# Mutational analysis of a nanobody against a Phyllobacteriaceae head-tail joining protein

The starting design is a nanobody that sits across helices, strands and loops of its target, the head-tail joining protein from Phyllobacteriaceae, using all three CDRs and part of its framework.

Target sequence: MAKSPLDAMKAQIAKGFKGKLRKGMIRRMVPGTGVDDFGDPVGMVPADFSFEGIRESFDASWAASAGIPSTDVGILVLLGSTAVEPKQGDTVQIEGMWHQVRRVLDIDPAGASMRLQAYEVSAP

Starting nanobody: EVQLQASGGGFVQPGGSLRLSCAASGAIFRLSIMGWFRQAPGKEREFVSAIVRGFDDDHYYADSVKGRFTISRDNSKNTVYLQMNSLRAEDTATYYCAWDDFLSSSSEFRYWGQGTQVTVSS

Here is the predicted structure of the unmutated complex.
Amino acid sequence: MAKSPLDAMKAQIAKGFKGKLRKGMIRRMVPGTGVDDFGDPVGMVPADFSFEGIRESFDASWAASAGIPSTDVGILVLLGSTAVEPKQGDTVQIEGMWHQVRRVLDIDPAGASMRLQAYEVSAP
Amino acid sequence: EVQLQASGGGFVQPGGSLRLSCAASGAIFRLSIMGWFRQAPGKEREFVSAIVRGFDDDHYYADSVKGRFTISRDNSKNTVYLQMNSLRAEDTATYYCAWDDFLSSSSEFRYWGQGTQVTVSS
């Protein structure tokens, strides 16, 4: 069976958008390998995971109705481009700026992408 | 979750014009693809037109409607329009509005509105 015209159109659109993707880094603090005298973990260390995505503004109508702080931005993450699913508590570097993930806004049911609400912070 | 409301269908004589509207709510990001599909009884749903939101305006049309239909959008209202001119009997169909992000791995649009009927007959 021939592929649908929709597949061809989406491939064309994706080609045009390829130059808009940026490389970034997800940083998550995880337990280190150190232990105390009782064998319990001590210390937290960063674990970094690369990703591709887009830093973008929110839809103005949605943001107004949801009460989104003006300092917040959206970050689109291609899940196939990274080893981890970003979450609240992670920091994310994209376009040269570090961001604190405030929350996950959306996860594509097909697993292709997810969208984050985040705000700029100093480098961790 | 994106919700879509399509409207503007009706009855028209050949050569006439109609303008369809599709209002989206619940879209979180500006980056998206919105489009129109149509389905006549006994036929498969077919692509009509699409527009990319969030970058430069990219417009796409099926060959059968190119030059007669124009897709546009109103960024302030999160609404797309399909201006249908020089309508023909073969344009008779239920027209569906759809929304998707361009990075989806799916071959289908993610969200669909209820159809609006367009009937072209003498």

CDR1 lies against target Glu56, Phe58, Asp59 and Trp62. CDR2 and the framework cover a helical face bearing target Leu6, Met9, Ile13 and Phe17, while CDR3 forms salt bridges with target Lys10, Asp106 and Arg115. Numbering is sequential along each chain rather than by an antibody scheme, and residues belong to the nanobody unless assigned to the target.

All structures are predictions, and changes in binding are computed from them rather than measured. Each design is built on and compared with the current lead, initially the starting nanobody.

1. F55H/F109A replaces two aromatic residues: Phe55 against target Phe17 and Lys20, and Phe109 against target Leu6 and Met9. The pair is predicted to be damaging. No reliable pose emerges; reduced hydrophobic cover of the helical face is a plausible cause, though neither mutation is isolated.

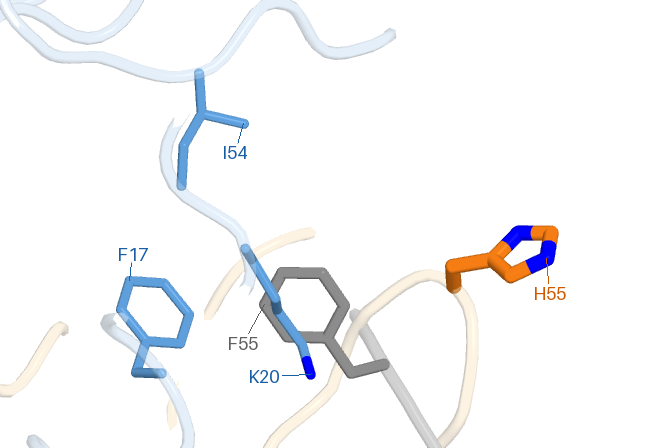
F55H near target Phe17, Lys20 and Ile54, with the old side chain gray, the new one orange and target residues blue. Dashes in these pictures mark polar contacts in a single prediction; the text goes by what most predictions agree on, which may be fewer bonds.

2. V52K/R53S alters CDR2, where Val52 touches target Ile13 and Arg53 pairs with target Asp59. The mutations are predicted to be tolerated, and the current lead stands. Lys52 still meets target Ile13, probably through its aliphatic stem. Ser53 has no stable contact, suggesting that the salt bridge is dispensable here.

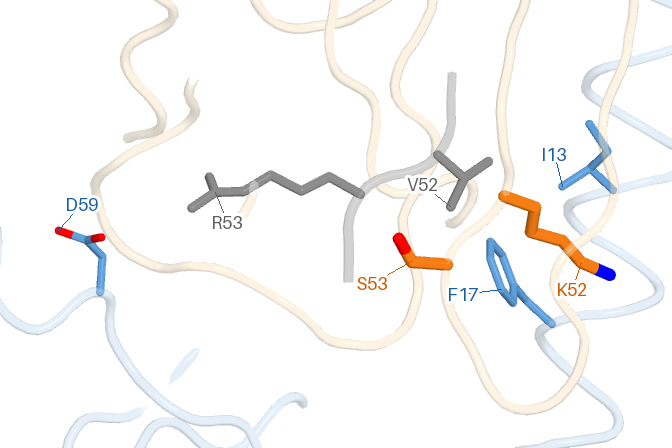
V52K/R53S with target Ile13, Phe17 and Asp59.

3. D101L/R110K changes two CDR3 residues: Asp101 pairs with target Arg115, and Arg110 pairs with target Asp106 while resting on target Pro109. Predicted binding is essentially unchanged, and neither mutation is kept. Lys110 preserves its salt bridge, while Leu101 lies against target Asp106 and Arg115, perhaps offsetting the lost charge pair.

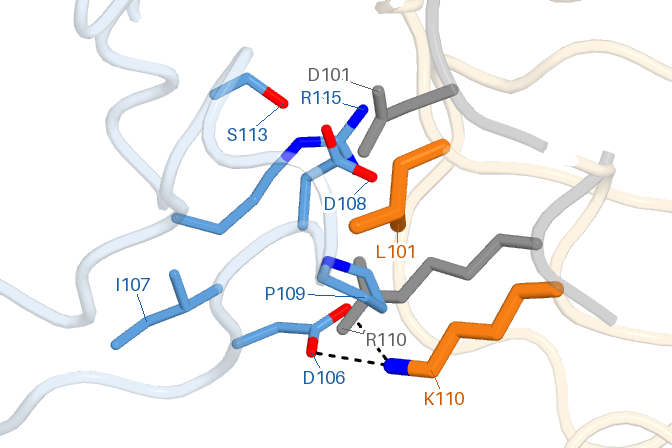
D101L/R110K with target Asp106, Pro109 and Arg115.

4. I28D/I33F acts on CDR1. Ile28 contacts target Phe58 and Trp62 and shares a backbone hydrogen bond with target Asp59; Ile33 touches target Ile13. The prediction is a damaging change. The pose is uncertain, but either a carboxylate among aromatic rings or added bulk against the helix could be responsible.

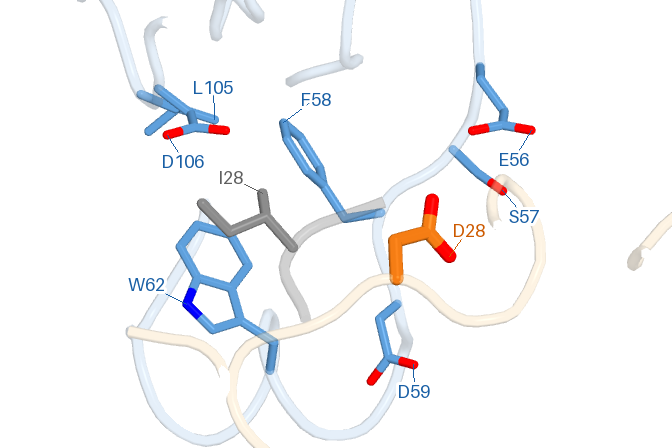
I28D laid onto the current lead's pose, near target Phe58, Asp59 and Trp62.

5. V52Y/R110K enlarges the valine on target Ile13 and shortens the arginine at target Asp106 and Pro109. This combination is predicted to be damaging and cannot be placed with confidence. Since R110K is tolerated within design 3, crowding by the tyrosine is the likelier cause.

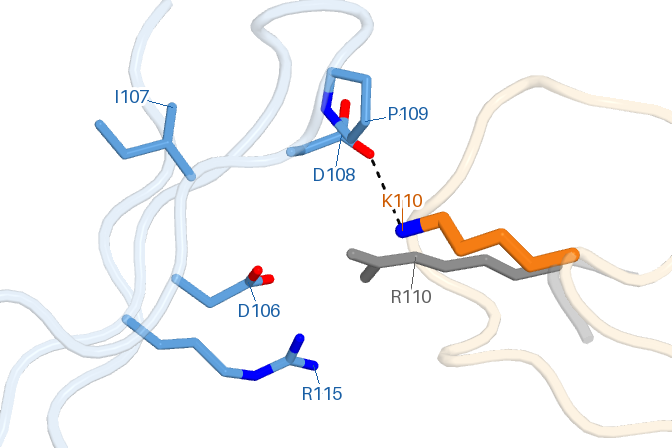
R110K beside target Asp106 and Pro109.

6. V52R/F109L changes Val52, on target Ile13, together with Phe109, on target Leu6 and Met9. The computed effect is damaging, with no dependable pose. Either mutation might disturb packing on the helical face; positive charge alone is a weak explanation, given the lysine in design 2.

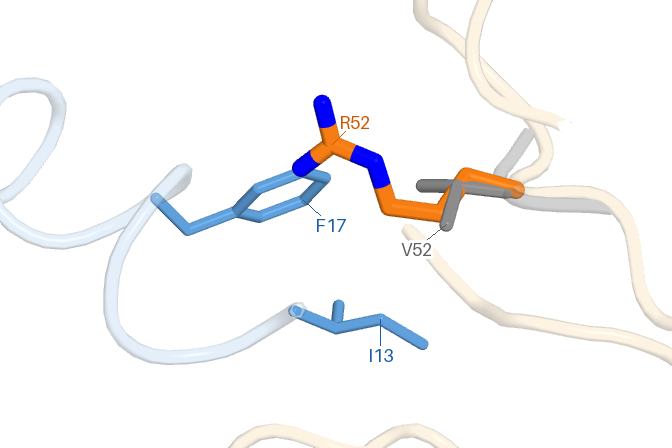
V52R laid onto the current lead's pose, near target Ile13 and Phe17.

7. S104G/F109L trims Ser104, which grazes target Lys10 and Asp108, and again replaces the ring on target Leu6 and Met9. The pair is predicted to be tolerated but is not adopted. Gly104 brushes target Asp108 and Ala112, and Leu109 only skims target Leu6 and Lys10. Looser packing here seems affordable, which casts suspicion on Arg52 in design 6.

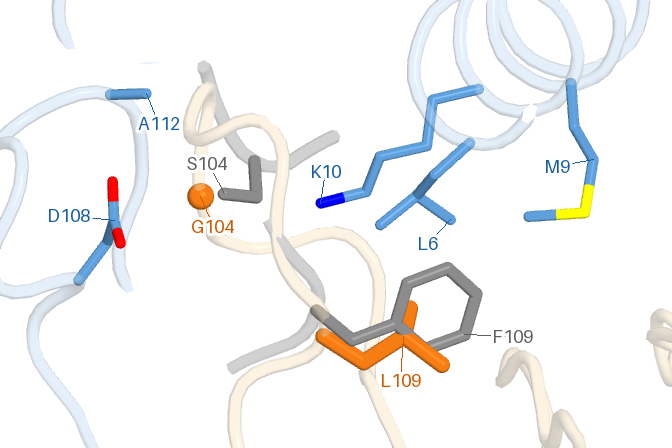
S104G/F109L with target Leu6, Met9, Lys10 and Asp108.

8. D101L/L103G removes the CDR3 salt bridge to target Arg115 and the leucine resting on target Leu76. The design is predicted to be strongly advantageous and becomes the current lead. Leu101 lies along target Arg115, the Gly103 backbone hydrogen-bonds to target Ser113, and Arg30 gains a backbone hydrogen bond to target Glu56. Glycine may let the loop approach the target strand more closely. D101L brings no gain within design 3, but the two mutations may cooperate here.

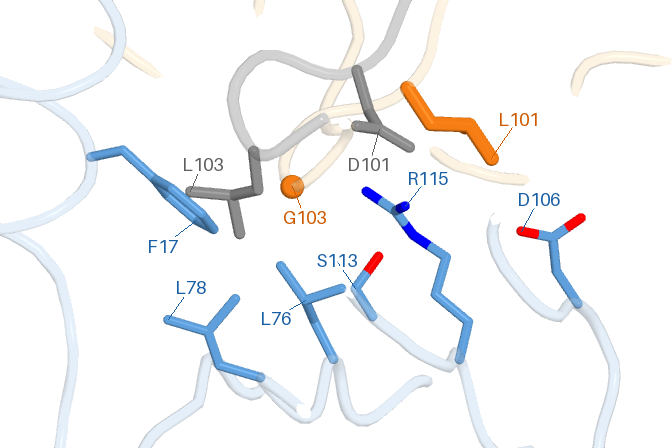
D101L/L103G with target Leu76, Ser113 and Arg115.

9. F29Y/S104Y introduces two tyrosines. Phe29 of CDR1 sits among target Phe58, Leu105, Asp106 and Arg115, and Ser104 now hydrogen-bonds to target Asp108. The result is predicted to be severely damaging. No trustworthy pose distinguishes the possible causes, a buried hydroxyl at position 29 or excess bulk at 104.

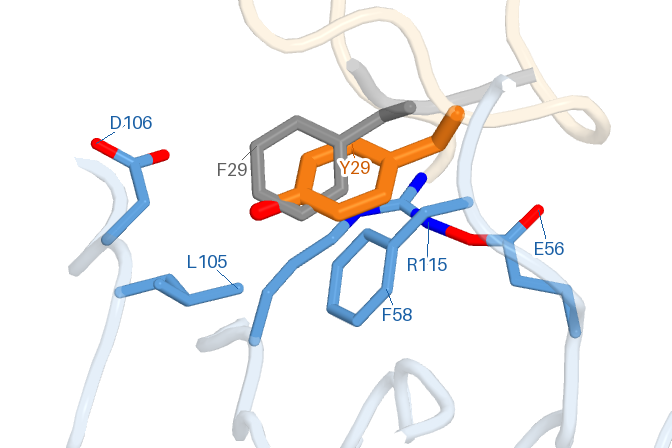
F29Y among target Phe58, Leu105, Asp106 and Arg115.

10. R30A truncates a CDR1 arginine that runs along target Ser57, Phe58 and Asp59 and has a backbone hydrogen bond to target Glu56. On its own, it is predicted to be highly damaging. Ala30 scarcely reaches target Glu56 and Ser57, and nearby Ser25 and Ile28 lose contact with target Trp62 and Phe58, respectively. The long side chain probably helps seat the whole loop.

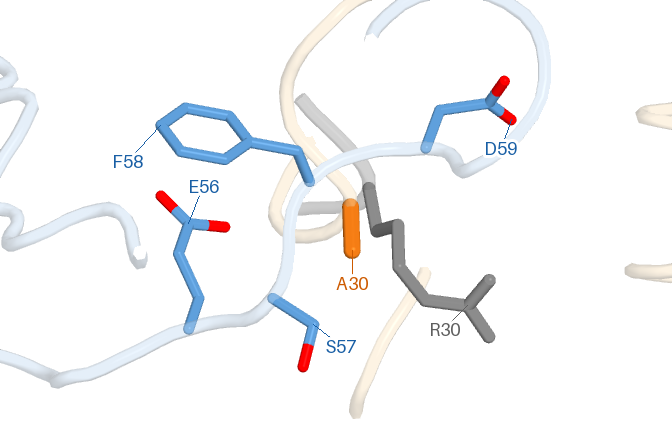
R30A beside target Glu56, Ser57, Phe58 and Asp59.

11. A27M/S105G alters two lightly engaged residues: Ala27 near target Asp59 and Trp62, and Ser105 near target Asp108, Ala110 and Ala112. Predicted to be advantageous, the pair joins the current lead. Met27 remains marginal, whereas Gly105 makes a backbone hydrogen bond to target Asp108 and Arg30 gains a hydrogen bond to target Ser57. Backbone freedom in CDR3 may help again, although the contributions cannot be separated.

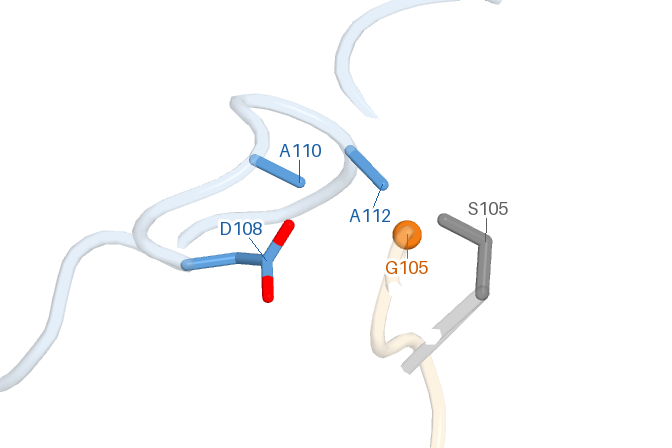
S105G near target Asp108, Ala110 and Ala112.

12. L31H/S104Y replaces the CDR1 leucine on target Ile54 and Glu56, along with Ser104, now loosely beside target Asp108 and Ala112. A strongly damaging effect is predicted, and the pose is unresolved. S104Y is shared with design 9 and is therefore suspect, but a polar histidine could also spoil the leucine's packing.

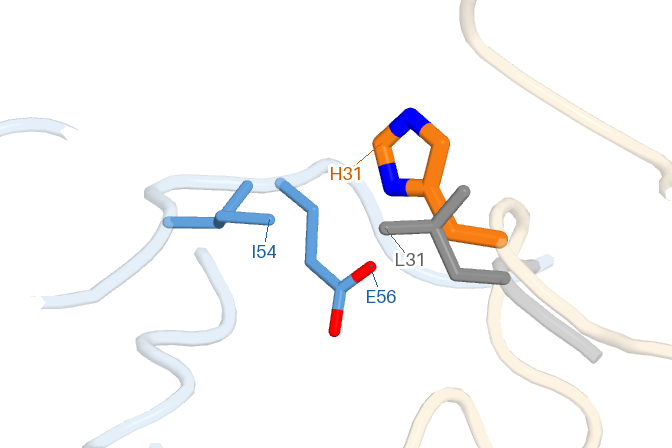
L31H beside target Ile54 and Glu56.

13. S106D adds a charge to a CDR3 position that only grazes target Ala110. It is predicted to be damaging. Asp106 makes faint contact with target Lys10 and Ala110, which does not explain the loss; the cost may lie in partly desolvating an unpaired carboxylate.

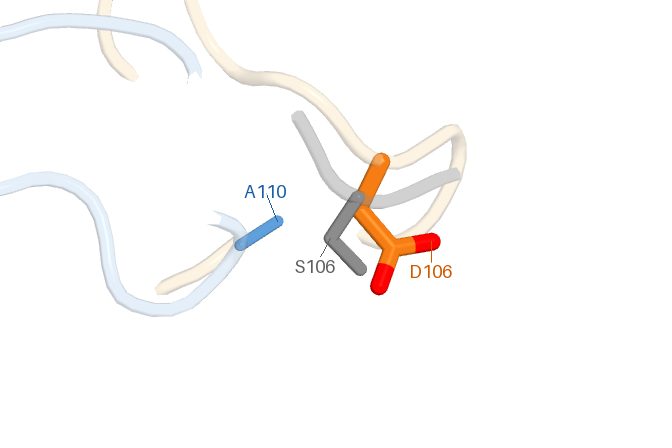
S106D beside target Ala110.

14. R53Y/Y111K replaces the arginine paired with target Asp59 and a CDR3 tyrosine that brushes target Asp106. Together they are predicted to be severely damaging. Neither new residue holds a contact. Arg30 leaves target Phe58, and Arg110 leaves target Pro109 while gaining a salt bridge to target Asp108. As design 2 tolerates losing Arg53, the added ring or the change at 111 seems the likelier cause.

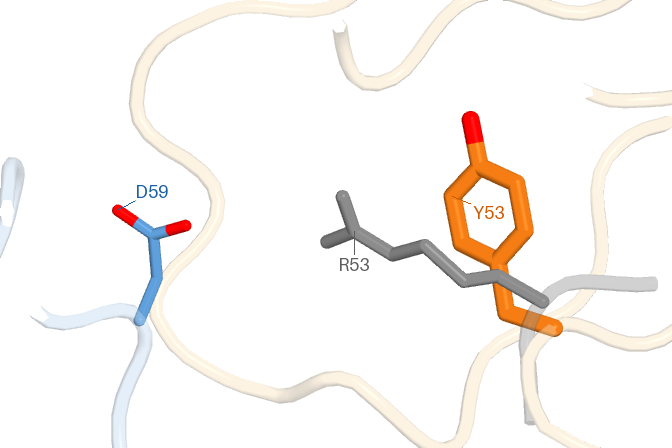
R53Y beside target Asp59.

15. F55L exchanges a CDR2 ring, now resting on target Lys20, for an aliphatic side chain. It is predicted to be tolerated, leaving the current lead in place. Leu55 contacts target Ile13, Gly16 and Lys20, suggesting that hydrophobic character suffices without aromaticity.

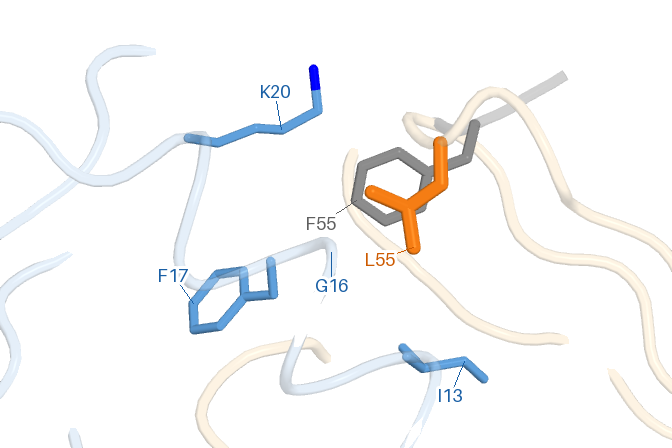
F55L with target Ile13, Gly16, Phe17 and Lys20.

16. G26W/I28V enlarges Gly26, at the edge of target Trp62, and shortens Ile28, which lies on that ring and bonds to the backbone of target Asp59. The predicted effect is very damaging. No convincing pose is available, but tryptophan may obstruct or distort CDR1, and valine may loosen its packing.

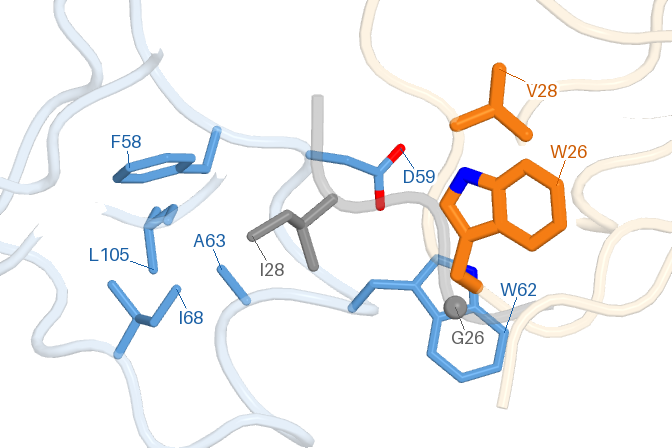
G26W/I28V laid onto the current lead's pose, near target Asp59 and Trp62.

17. R110I removes the charge from the residue that pairs with target Asp106 and rests on target Pro109. This is predicted to be strongly damaging. Ile110 keeps the proline contact but loses the salt bridge, and Phe29 disengages from target Leu105 and Asp106. Given the tolerated lysine in design 3, positive charge appears to be what matters.

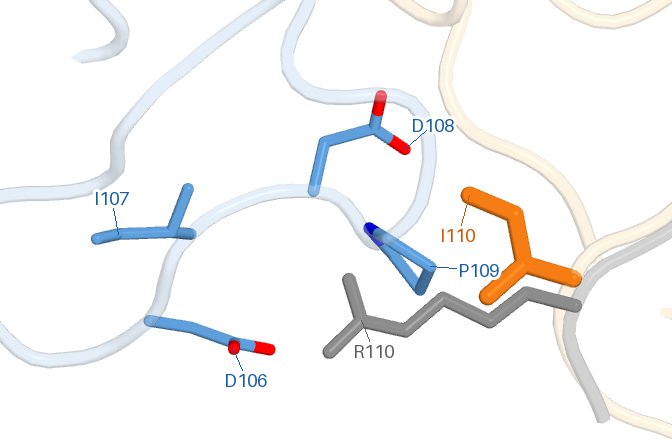
R110I beside target Asp106 and Pro109.

18. F102L reduces a CDR3 residue that contacts target Ile13 and Phe17 and makes a backbone hydrogen bond to target Arg115. The mutation is predicted to be advantageous and is kept. Leu102 retains the hydrogen bond and the contact with target Phe17, while Ala50 regains target Met9 and Ser104 again hydrogen-bonds to target Asp108. The smaller side chain may let its surroundings settle closer.

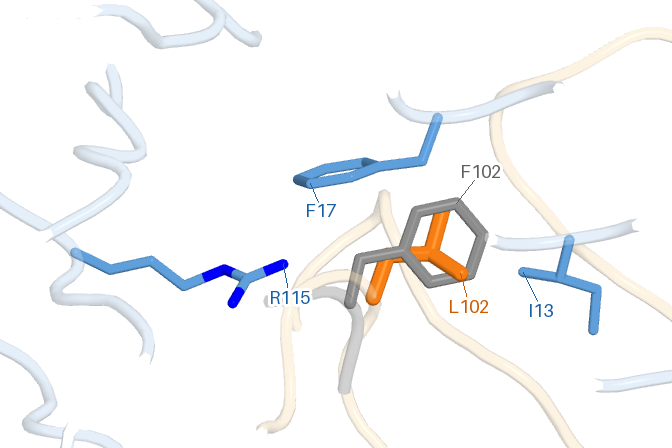
F102L with target Ile13, Phe17 and Arg115.

Design 18 is the best overall, carrying A27M/D101L/F102L/L103G/S105G. Its predicted binding is far better than that of the starting nanobody, and its interface is modelled with confidence.

Final nanobody: EVQLQASGGGFVQPGGSLRLSCAASGMIFRLSIMGWFRQAPGKEREFVSAIVRGFDDDHYYADSVKGRFTISRDNSKNTVYLQMNSLRAEDTATYYCAWDLLGSGSSEFRYWGQGTQVTVSS

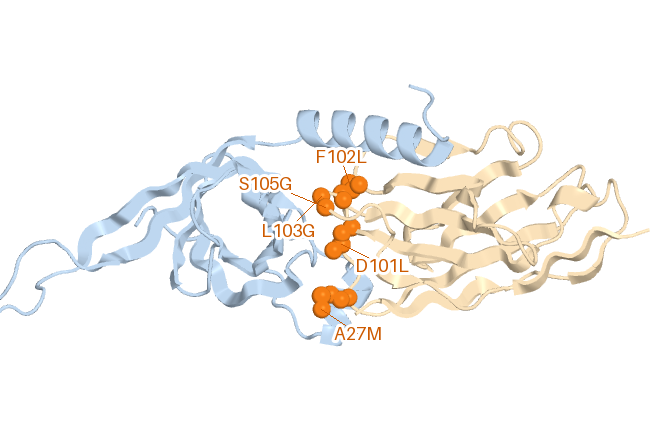
The final complex, with the target pale blue, the nanobody pale orange and side chains that differ from the start as orange spheres.

Against this target, the predictions favor hydrophobic cover of the helical face, supplied by Ile33, Phe37, Phe47, Val52, Tyr60, Phe109 and either phenylalanine or leucine at 55. In CDR1, they favor the long Arg30 side chain along target Ser57 to Asp59, flanked by nonpolar Ile28, Phe29 and Leu31. In CDR3, they favor a positive charge at 110 facing target Asp106, and leucine over phenylalanine at 102. Paired mutations also support Leu101 against target Arg115 and glycines at 103 and 105, whose backbones bond to target Ser113 and Asp108.

The predictions most clearly disfavor truncating Arg30, neutralizing Arg110 and placing aspartate at 106. Less directly, they argue against bulky residues at 26, 52 and 104, and against more polar replacements for the hydrophobic residues of CDR1.